# Fitting a helical minibinder to shikimate kinase

The surface covered by this binder, on a shikimate kinase from Bacillaceae, was a mixture of helices and glycine-rich loops, with exposed backbone, charged side chains and hydrophobic patches lying close together. The binder was a 93-residue protein of three helices, with the second running through the middle of the site.

Target sequence: MQIIYLIGFMGSGKTTVGRALSEAMQEQAVDIDVEIESRLGKKIVDIFQDEGECGFRIHETATLRSLQHIPIISTGGGIVERQENITYMKETGVIVYLKASYELIAKRLSGDSSRPLWQGNQEKRALYQRRITMYAACADVTVDCNKLTLEEQVDFILSQVKV

Starting binder: SKAREKGEAFIKKLEALADKYPDVAGGNMVMDVLFDRAMDAVERYEDRADRIENGADPKKLPSEEEFDEKYKDIYDYAKKYLEKLEKEAEAAQ

Predicted structure:
Amino acid sequence: MQIIYLIGFMGSGKTTVGRALSEAMQEQAVDIDVEIESRLGKKIVDIFQDEGECGFRIHETATLRSLQHIPIISTGGGIVERQENITYMKETGVIVYLKASYELIAKRLSGDSSRPLWQGNQEKRALYQRRITMYAACADVTVDCNKLTLEEQVDFILSQVKV
Amino acid sequence: SKAREKGEAFIKKLEALADKYPDVAGGNMVMDVLFDRAMDAVERYEDRADRIENGADPKKLPSEEEFDEKYKDIYDYAKKYLEKLEKEAEAAQ
């Protein structure tokens, strides 16, 4: 059984690519956030309120492990914060990194504004820089979201995971 | 599009909130997770709009109210959290 795990920074297109892969492969795709909420019968914000970030990460790991039967999983941007998750994903599937530049992500959120959201935001940029090293270190497949269209990204992923 | 405008407005509102509490919001791991969740929600809402434009039945997709509620829940939690941290920081002076 080989699961496709989509990882990447917030705004990189994990949900959109996951849906497109699901359609192309005729396989089920899920979003881990939706599954966390369903599994617990609680909204994620209530999990944070009741149990904090540590509790959220524990549930995120447990939910990830519960999805053994799902061929395509779109993960949260922080899935790589626990090594346990990385080890599990490597053992059970293929880790696909949707690599998007900080500028691309910021532009997607800001539309045609001359002052893009997050431009000059040092804290978001610092998080981005830290996260991209984590994604690159664990990825089996890296997708260039700056150069490839959605259809091309899907075709590339399919060419890599069928080998 | 309406989904894009709502998502942009939400992220700007969340950033403005964090900017009100710069000493406790900066480098804060809970806020990083909340922004990650917020961005994922925005992406899902934009994907919903794209699917409808391409012929999907809106009744088979999450409602717009569900996204409005998720945005509000994230914002309200972030606000309570930052206010709590600010109060704790002042008490520790």
């Amino acid at each position: 059984m080989q699961i496709i795990y989509l990882i990447g920074f917030m705004g990189s297109g994990k949900t959109t690519v996951g849906r497109a892969l699901s359609e192309a492969m005729q396989e089920q795709a899920v979003d881990i956030d939706v599954e966390i909420e369903s599994r617990l019968g609680k909204k994620i914000v209530d999990i944070f309120q009741d149990e904090g970030e540590c509790g959220f990460r524990i549930h995120e790991t447990a939910t990830l492990r519960s999805l053994q039967h799902i061929p395509i999983i779109s993960t949260g941007g922080g899935i790589v914060e626990r090594q346990e998750n990385i080890t599990y994903m490597k053992e059970t599937g293929v880790i696909v990194y949707l690599k998007a530049s900080y500028e691309l992500i910021a532009k997607r959120l800001s539309g045609d504004s001359s002052r893009p959201l997050w431009q000059g935001n040092q804290e978001k940029r610092a998080l981005y820089q830290r996260r991209i090293t984590m994604y690159a270190a664990c990825a089996d497949v890296t997708v260039d979201c700056n150069k490839l269209t959605l259809e091309e990204q899907v075709d590339f992923i399919l060419s890599q995971v069928k080998v | 599009s309406k989904a894009r405008e709502k998502g942009e407005a939400f992220i700007k509102k969340l950033e403005a909130l964090a900017d009100k509490y710069p000493d406790v919001a900066g480098g804060n791991m809970v806020m990083d997770v909340l922004f990650d969740r917020a961005m994922d929600a925005v992406e899902r809402y934009e994907d919903r709009a794209d699917r409808i434009e391409n012929g999907a039945d809106p009744k088979k997709l999450p409602s717009e109210e569900e996204f409005d509620e998720k945005y509000k829940d994230i914002y309200d939690y972030a606000k309570k959290y930052l206010e709590k941290l600010e109060k704790e920081a002042e008490a520790a002076q």

Nothing here was measured in an experiment: the structures and the effects on binding were all computational predictions. Each step made one or more substitutions in the best design so far.

## The central helix and its neighbours

The first step, R51->I, made predicted binding much weaker. The binder's R51, near the end of helix 2, had rested against target R19 despite their shared positive charge. Isoleucine removed that repulsion, yet the binder could no longer be placed reliably. Perhaps this edge position needed a flexible, polar side chain, but the contacts alone did not explain the loss.

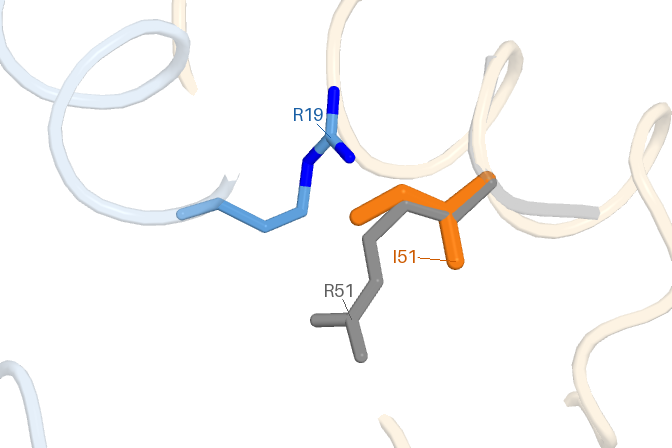
R51->I beside target R19, with the variant laid onto the earlier pose, the old side chain in gray, the new one in orange and the target in blue. Dashes in these pictures mark polar contacts in a single prediction; the discussion ignores those that don't recur across predictions.

With F35->Y/R51->V/K70->R/Y77->F, the modelled interaction also got much weaker. Originally, binder F35 had touched target M10 and K124, binder K70 had paired with target E37, and binder Y77 had covered target V45, F48 and Q49. No trustworthy pose emerged. Another branched hydrophobe at position 51 was a plausible culprit, although the four substitutions could not be separated.

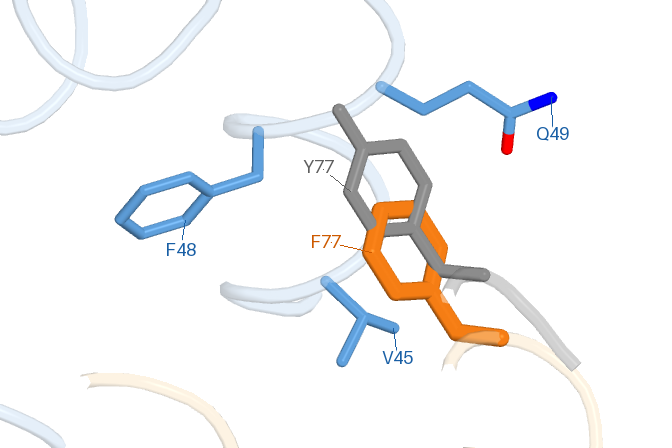
Y77->F with target V45, F48 and Q49.

Next came G26->K/V33->L/D36->W/M39->L, and predicted binding was weaker. In helix 2, D36 had hydrogen-bonded to the backbone of target G77 and G78. Tryptophan lay instead against target F9, M10, W118 and L127. The binder shifted: its L33 moved toward target I44 and V45, its L39 lost target M10, its E15 lost a hydrogen bond to target W118, and its loop residue K26 found no lasting partner. The added hydrophobic bulk apparently did not repay what was displaced.

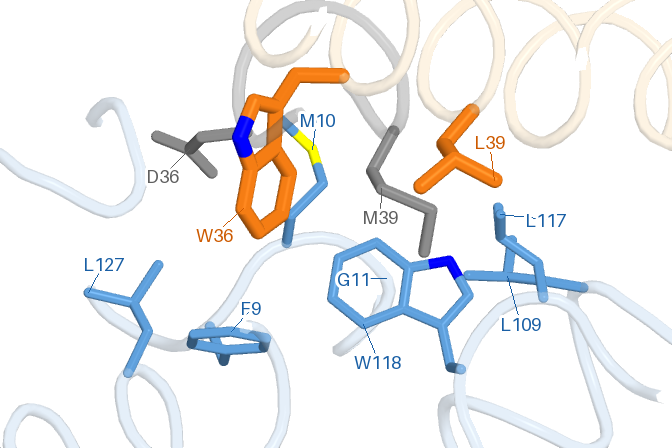
D36->W/M39->L among target F9, M10, L109, W118 and L127.

Y77->K alone was predicted to be very harmful. This helix 3 tyrosine had lain on the target's V45 and F48 patch and hydrogen-bonded to the F48 backbone. With lysine, the complex had no dependable arrangement, probably because a slender, charged chain was a poor replacement for a broad ring.

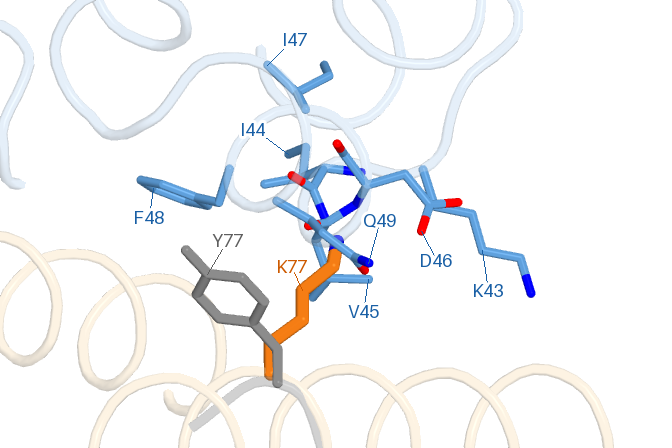
Y77->K laid onto the earlier pose, near target V45, D46, F48 and Q49.

After V30->Y, predicted binding was again much weaker. The valine, early in helix 2, had only grazed target E53. Tyrosine may have been too bulky for the space, though the resulting pose was too uncertain to show a clash. The starting design remained the best so far.

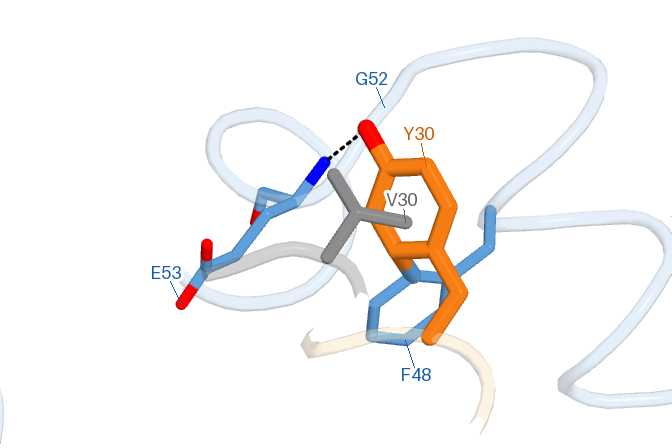
V30->Y near target F48, G52 and E53.

## The flanking helices and the edge at target R19

The step E8->Q/K12->E/M39->I/Y77->F made the modelled interaction stronger, and all four substitutions were carried forward. Binder I39 kept methionine's hydrophobic partners, target M10, L109 and W118. Binder F77 stayed on target V45, F48 and Q49 without the hydrogen bond, suggesting that the ring mattered more than the hydroxyl. In helix 1, positions 8 and 12 loosened their contacts with target S110 and L117, while in helix 2, D40 gained a hydrogen bond to target T15. These mixed changes did not single out a cause.

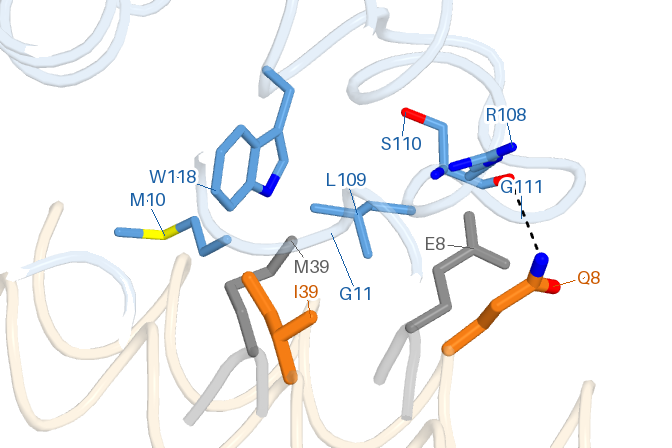
M39->I/E8->Q with target M10, R108, L109, S110 and W118.

R51->Q was predicted to be harmless, but brought no gain and was not kept at this step. The binder's arginine had by now only brushed target R19, and glutamine settled against it. Set beside the isoleucine result, this suggested that the charge was dispensable as long as the side chain stayed polar and suited to a helix.

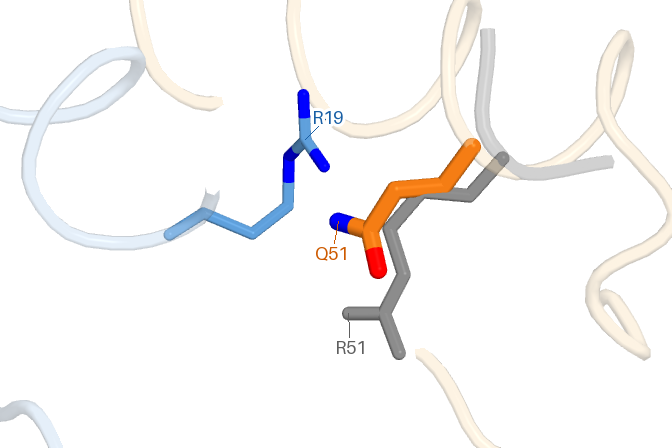
R51->Q beside target R19.

Predicted binding became much weaker with R4->K/D47->Y/R51->Y/K80->Q. Binder R4 had hydrogen-bonded to the backbone of target R108, binder K80 had skimmed target Q49, and binder D47 had formed a salt bridge with target R19. Removing that acid and placing two large rings nearby could have disrupted the edge, but no reliable structure was available to check.

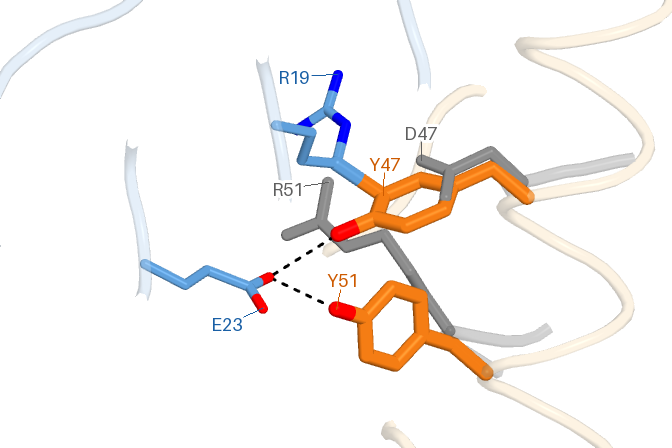
R51->Y/D47->Y near target R19 and E23.

## The centre of the site and the binder's first loop

V30->E/D36->E/R51->Q/A89->K was predicted to be helpful and became the best design so far. Binder E36, one carbon longer than aspartate, gave up a backbone hydrogen bond to target G77 and formed a salt bridge with target R131. Binder E30 kept the contact that valine now had with target F48 and added a hydrogen bond to the backbone of target E53. Binder Q51 leaned on target R19, while position 89 stayed clear of the interface. The reach of the glutamates offered a reasonable explanation, though neither was tested alone.

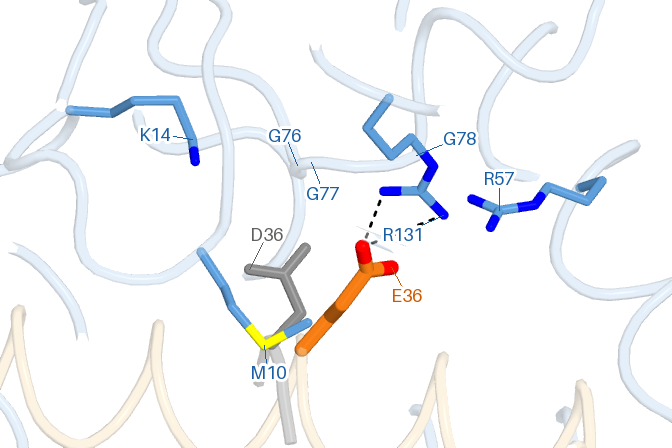
D36->E among target M10, K14, R57, G77 and R131.

With P22->K, predicted binding grew stronger again, and the lysine was retained. Neither residue at this binder loop position made steady contact with the target. Elsewhere, binder E36 gained a salt bridge with target R57. Replacing a rigid proline may have let helix 2 settle differently, but any such effect was indirect.

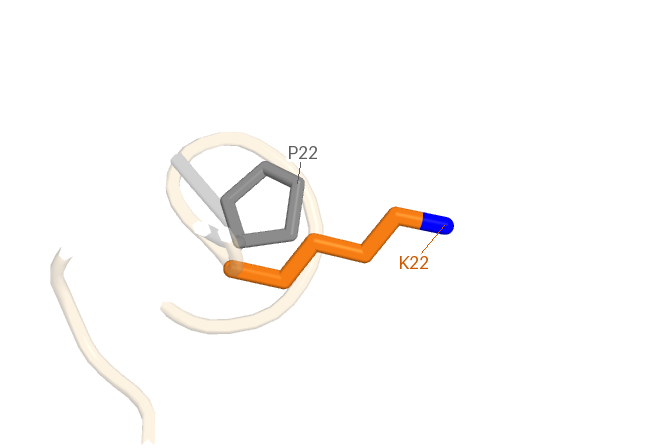
P22->K, with no target residue close enough to be drawn.

D32->L left the modelled interaction essentially unchanged and was set aside. The helix 2 aspartate had touched target L127. Leucine reached target K124 as well, but binder M29 lost its contact with target E53, so gain and loss may have cancelled.

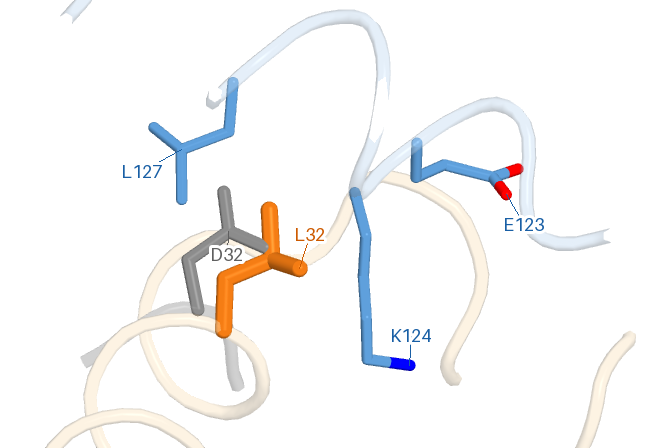
D32->L beside target E123, K124 and L127.

## The patch at target F48 and the glycine-rich loops

F77->K made predicted binding much weaker. The lysine formed a salt bridge with target D46 but abandoned target F48, which the ring had covered. The binder moved, losing hydrogen bonds from its E15 to target W118 and from its E30 to target E53. A new charge pair seemed a poor trade for aromatic packing.

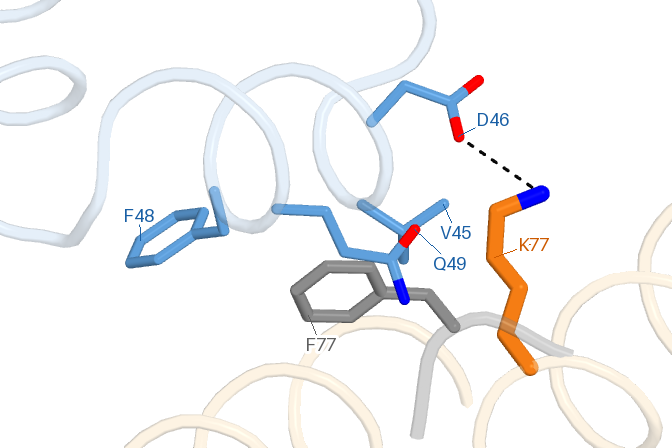
F77->K with target V45, D46, F48 and Q49.

The combination R4->N/G27->H/E36->Q/D47->Q was predicted to be very harmful. It neutralized two binder acids: E36, paired with target R57 and R131, and D47, paired with target R19. It also replaced binder R4 and G27, which had hydrogen-bonded to target R108 and E123. The missing charges were a likely cause, but the variant's placement was too doubtful to confirm it.

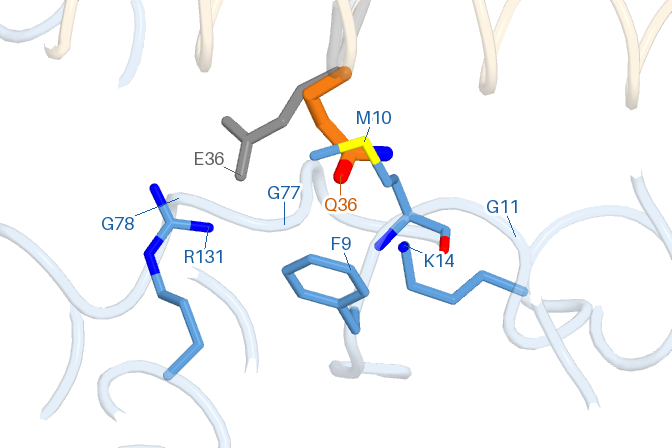
E36->Q laid onto the earlier pose, near target M10, K14, G77, G78 and R131.

The modelled interaction got much weaker with V33->A/R37->A/E43->D/F77->R. As the binder shifted, its A33 kept target F48 but lost E53 and F56, and its A37 could not replace arginine's salt bridge to target D33. Binder E43 had hydrogen-bonded to the backbone of target K14, T15 and T16, the kind of loop whose amides readily cradle a negative group. The shorter aspartate paired with target R108 instead. Binder R77, like lysine before it, traded target F48 for D46. Any of these losses could have contributed.

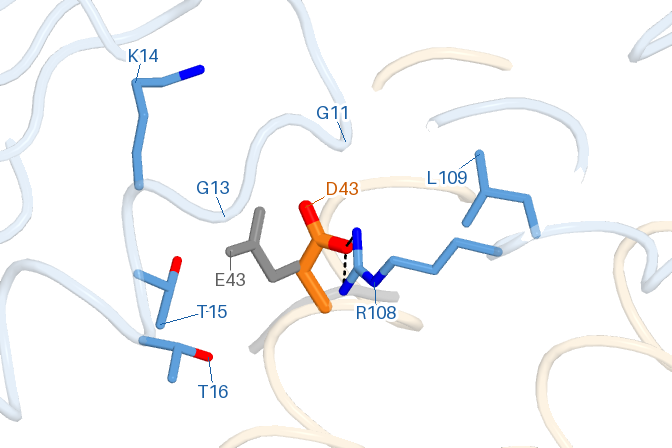
E43->D with target G13, K14, T15, T16 and R108.

For E12->M/V33->R/F35->Y/E43->T, predicted binding was also much weaker. Binder E12 and F35 had rested on target L117 and K124, respectively, and no convincing pose showed where their replacements went. Arginine may have crowded the space that valine filled beside target F48 and F56, while threonine lacked glutamate's reach and charge.

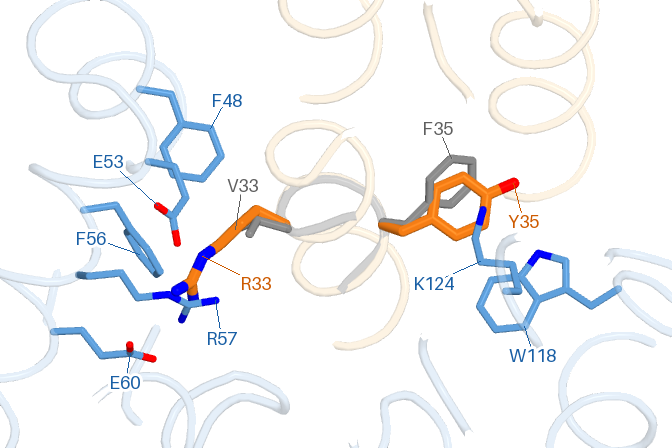
V33->R/F35->Y laid onto the earlier pose, near target F48, E53, F56, R57, W118 and K124.

## The rim of the interface

R4->A was predicted to be harmless, with no improvement to carry forward. Alanine gave up the arginine's hydrogen bond to the backbone of target R108 and touched nothing steadily, suggesting that this contact at the tip of helix 1 contributed little.

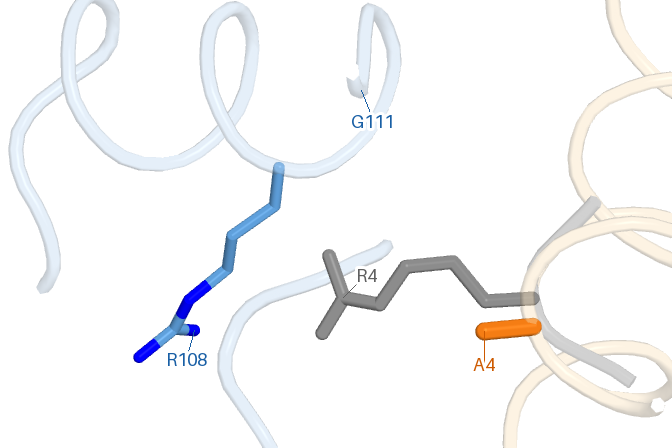
R4->A near target R108 and G111.

G26->E/G27->K/E30->V/E69->K made the modelled interaction much weaker. Binder positions 26 and 27 kept their contacts with target E123. However, binder V30 lost target E53, binder K69 lost glutamate's salt bridge to target K43, and binder E36 parted from target R57. Valine had been tolerated at position 30 earlier, so the charge reversal or the loss of flexible loop glycines may have shared the blame.

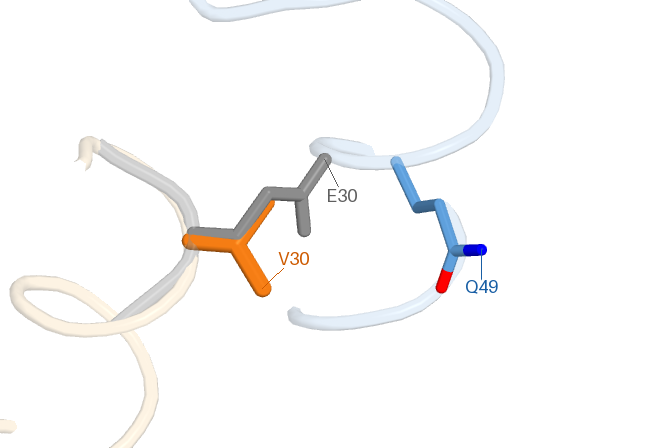
E30->V near target Q49, with the old binder laid onto the new pose.

## The interface as a whole

The best design overall was the one completed by P22->K. It carried E8->Q/K12->E/P22->K/V30->E/D36->E/M39->I/R51->Q/Y77->F/A89->K. Its interface was modelled with confidence, and its predicted binding was much stronger than at the start.

Final binder: SKAREKGQAFIEKLEALADKYKDVAGGNMEMDVLFERAIDAVERYEDRADQIENGADPKKLPSEEEFDEKYKDIYDFAKKYLEKLEKEKEAAQ

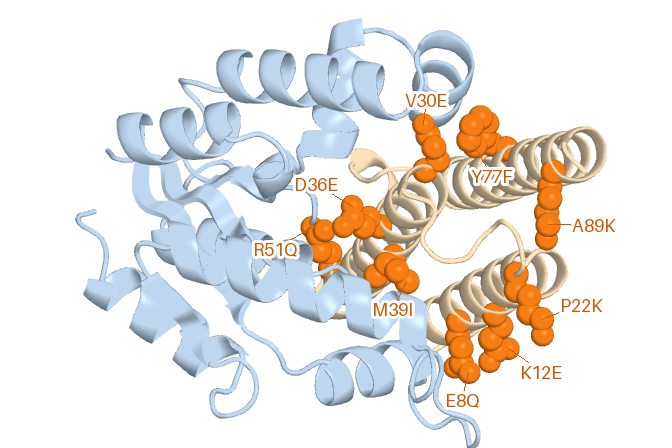
The whole final complex, with the target in pale blue, the binder in pale orange and the side chains that differ from the start as orange spheres.

The predictions favored a central helix that matched the target's charges and exposed backbone. Binder E36 faced target R57 and R131, binder R37 and R44 met target D33 and D31, binder D47 paired with target R19, and binder E43 and E30 made hydrogen bonds to the target's backbone. Between them, modest hydrophobic side chains at binder positions 33 and 39 fitted the patches around target F48 and W118. These preferences rested on modelled contacts and combined substitutions, so their individual weights remained uncertain.

Single substitutions gave clearer guidance. On the binder, the predictions favored an aromatic ring at 77, a flexible polar residue at 51 and lysine over proline at 22, while positions 4 and 32 tolerated the changes tried alone. They argued against a positive charge at 77, a bulky ring at 30 and a branched hydrophobe at 51.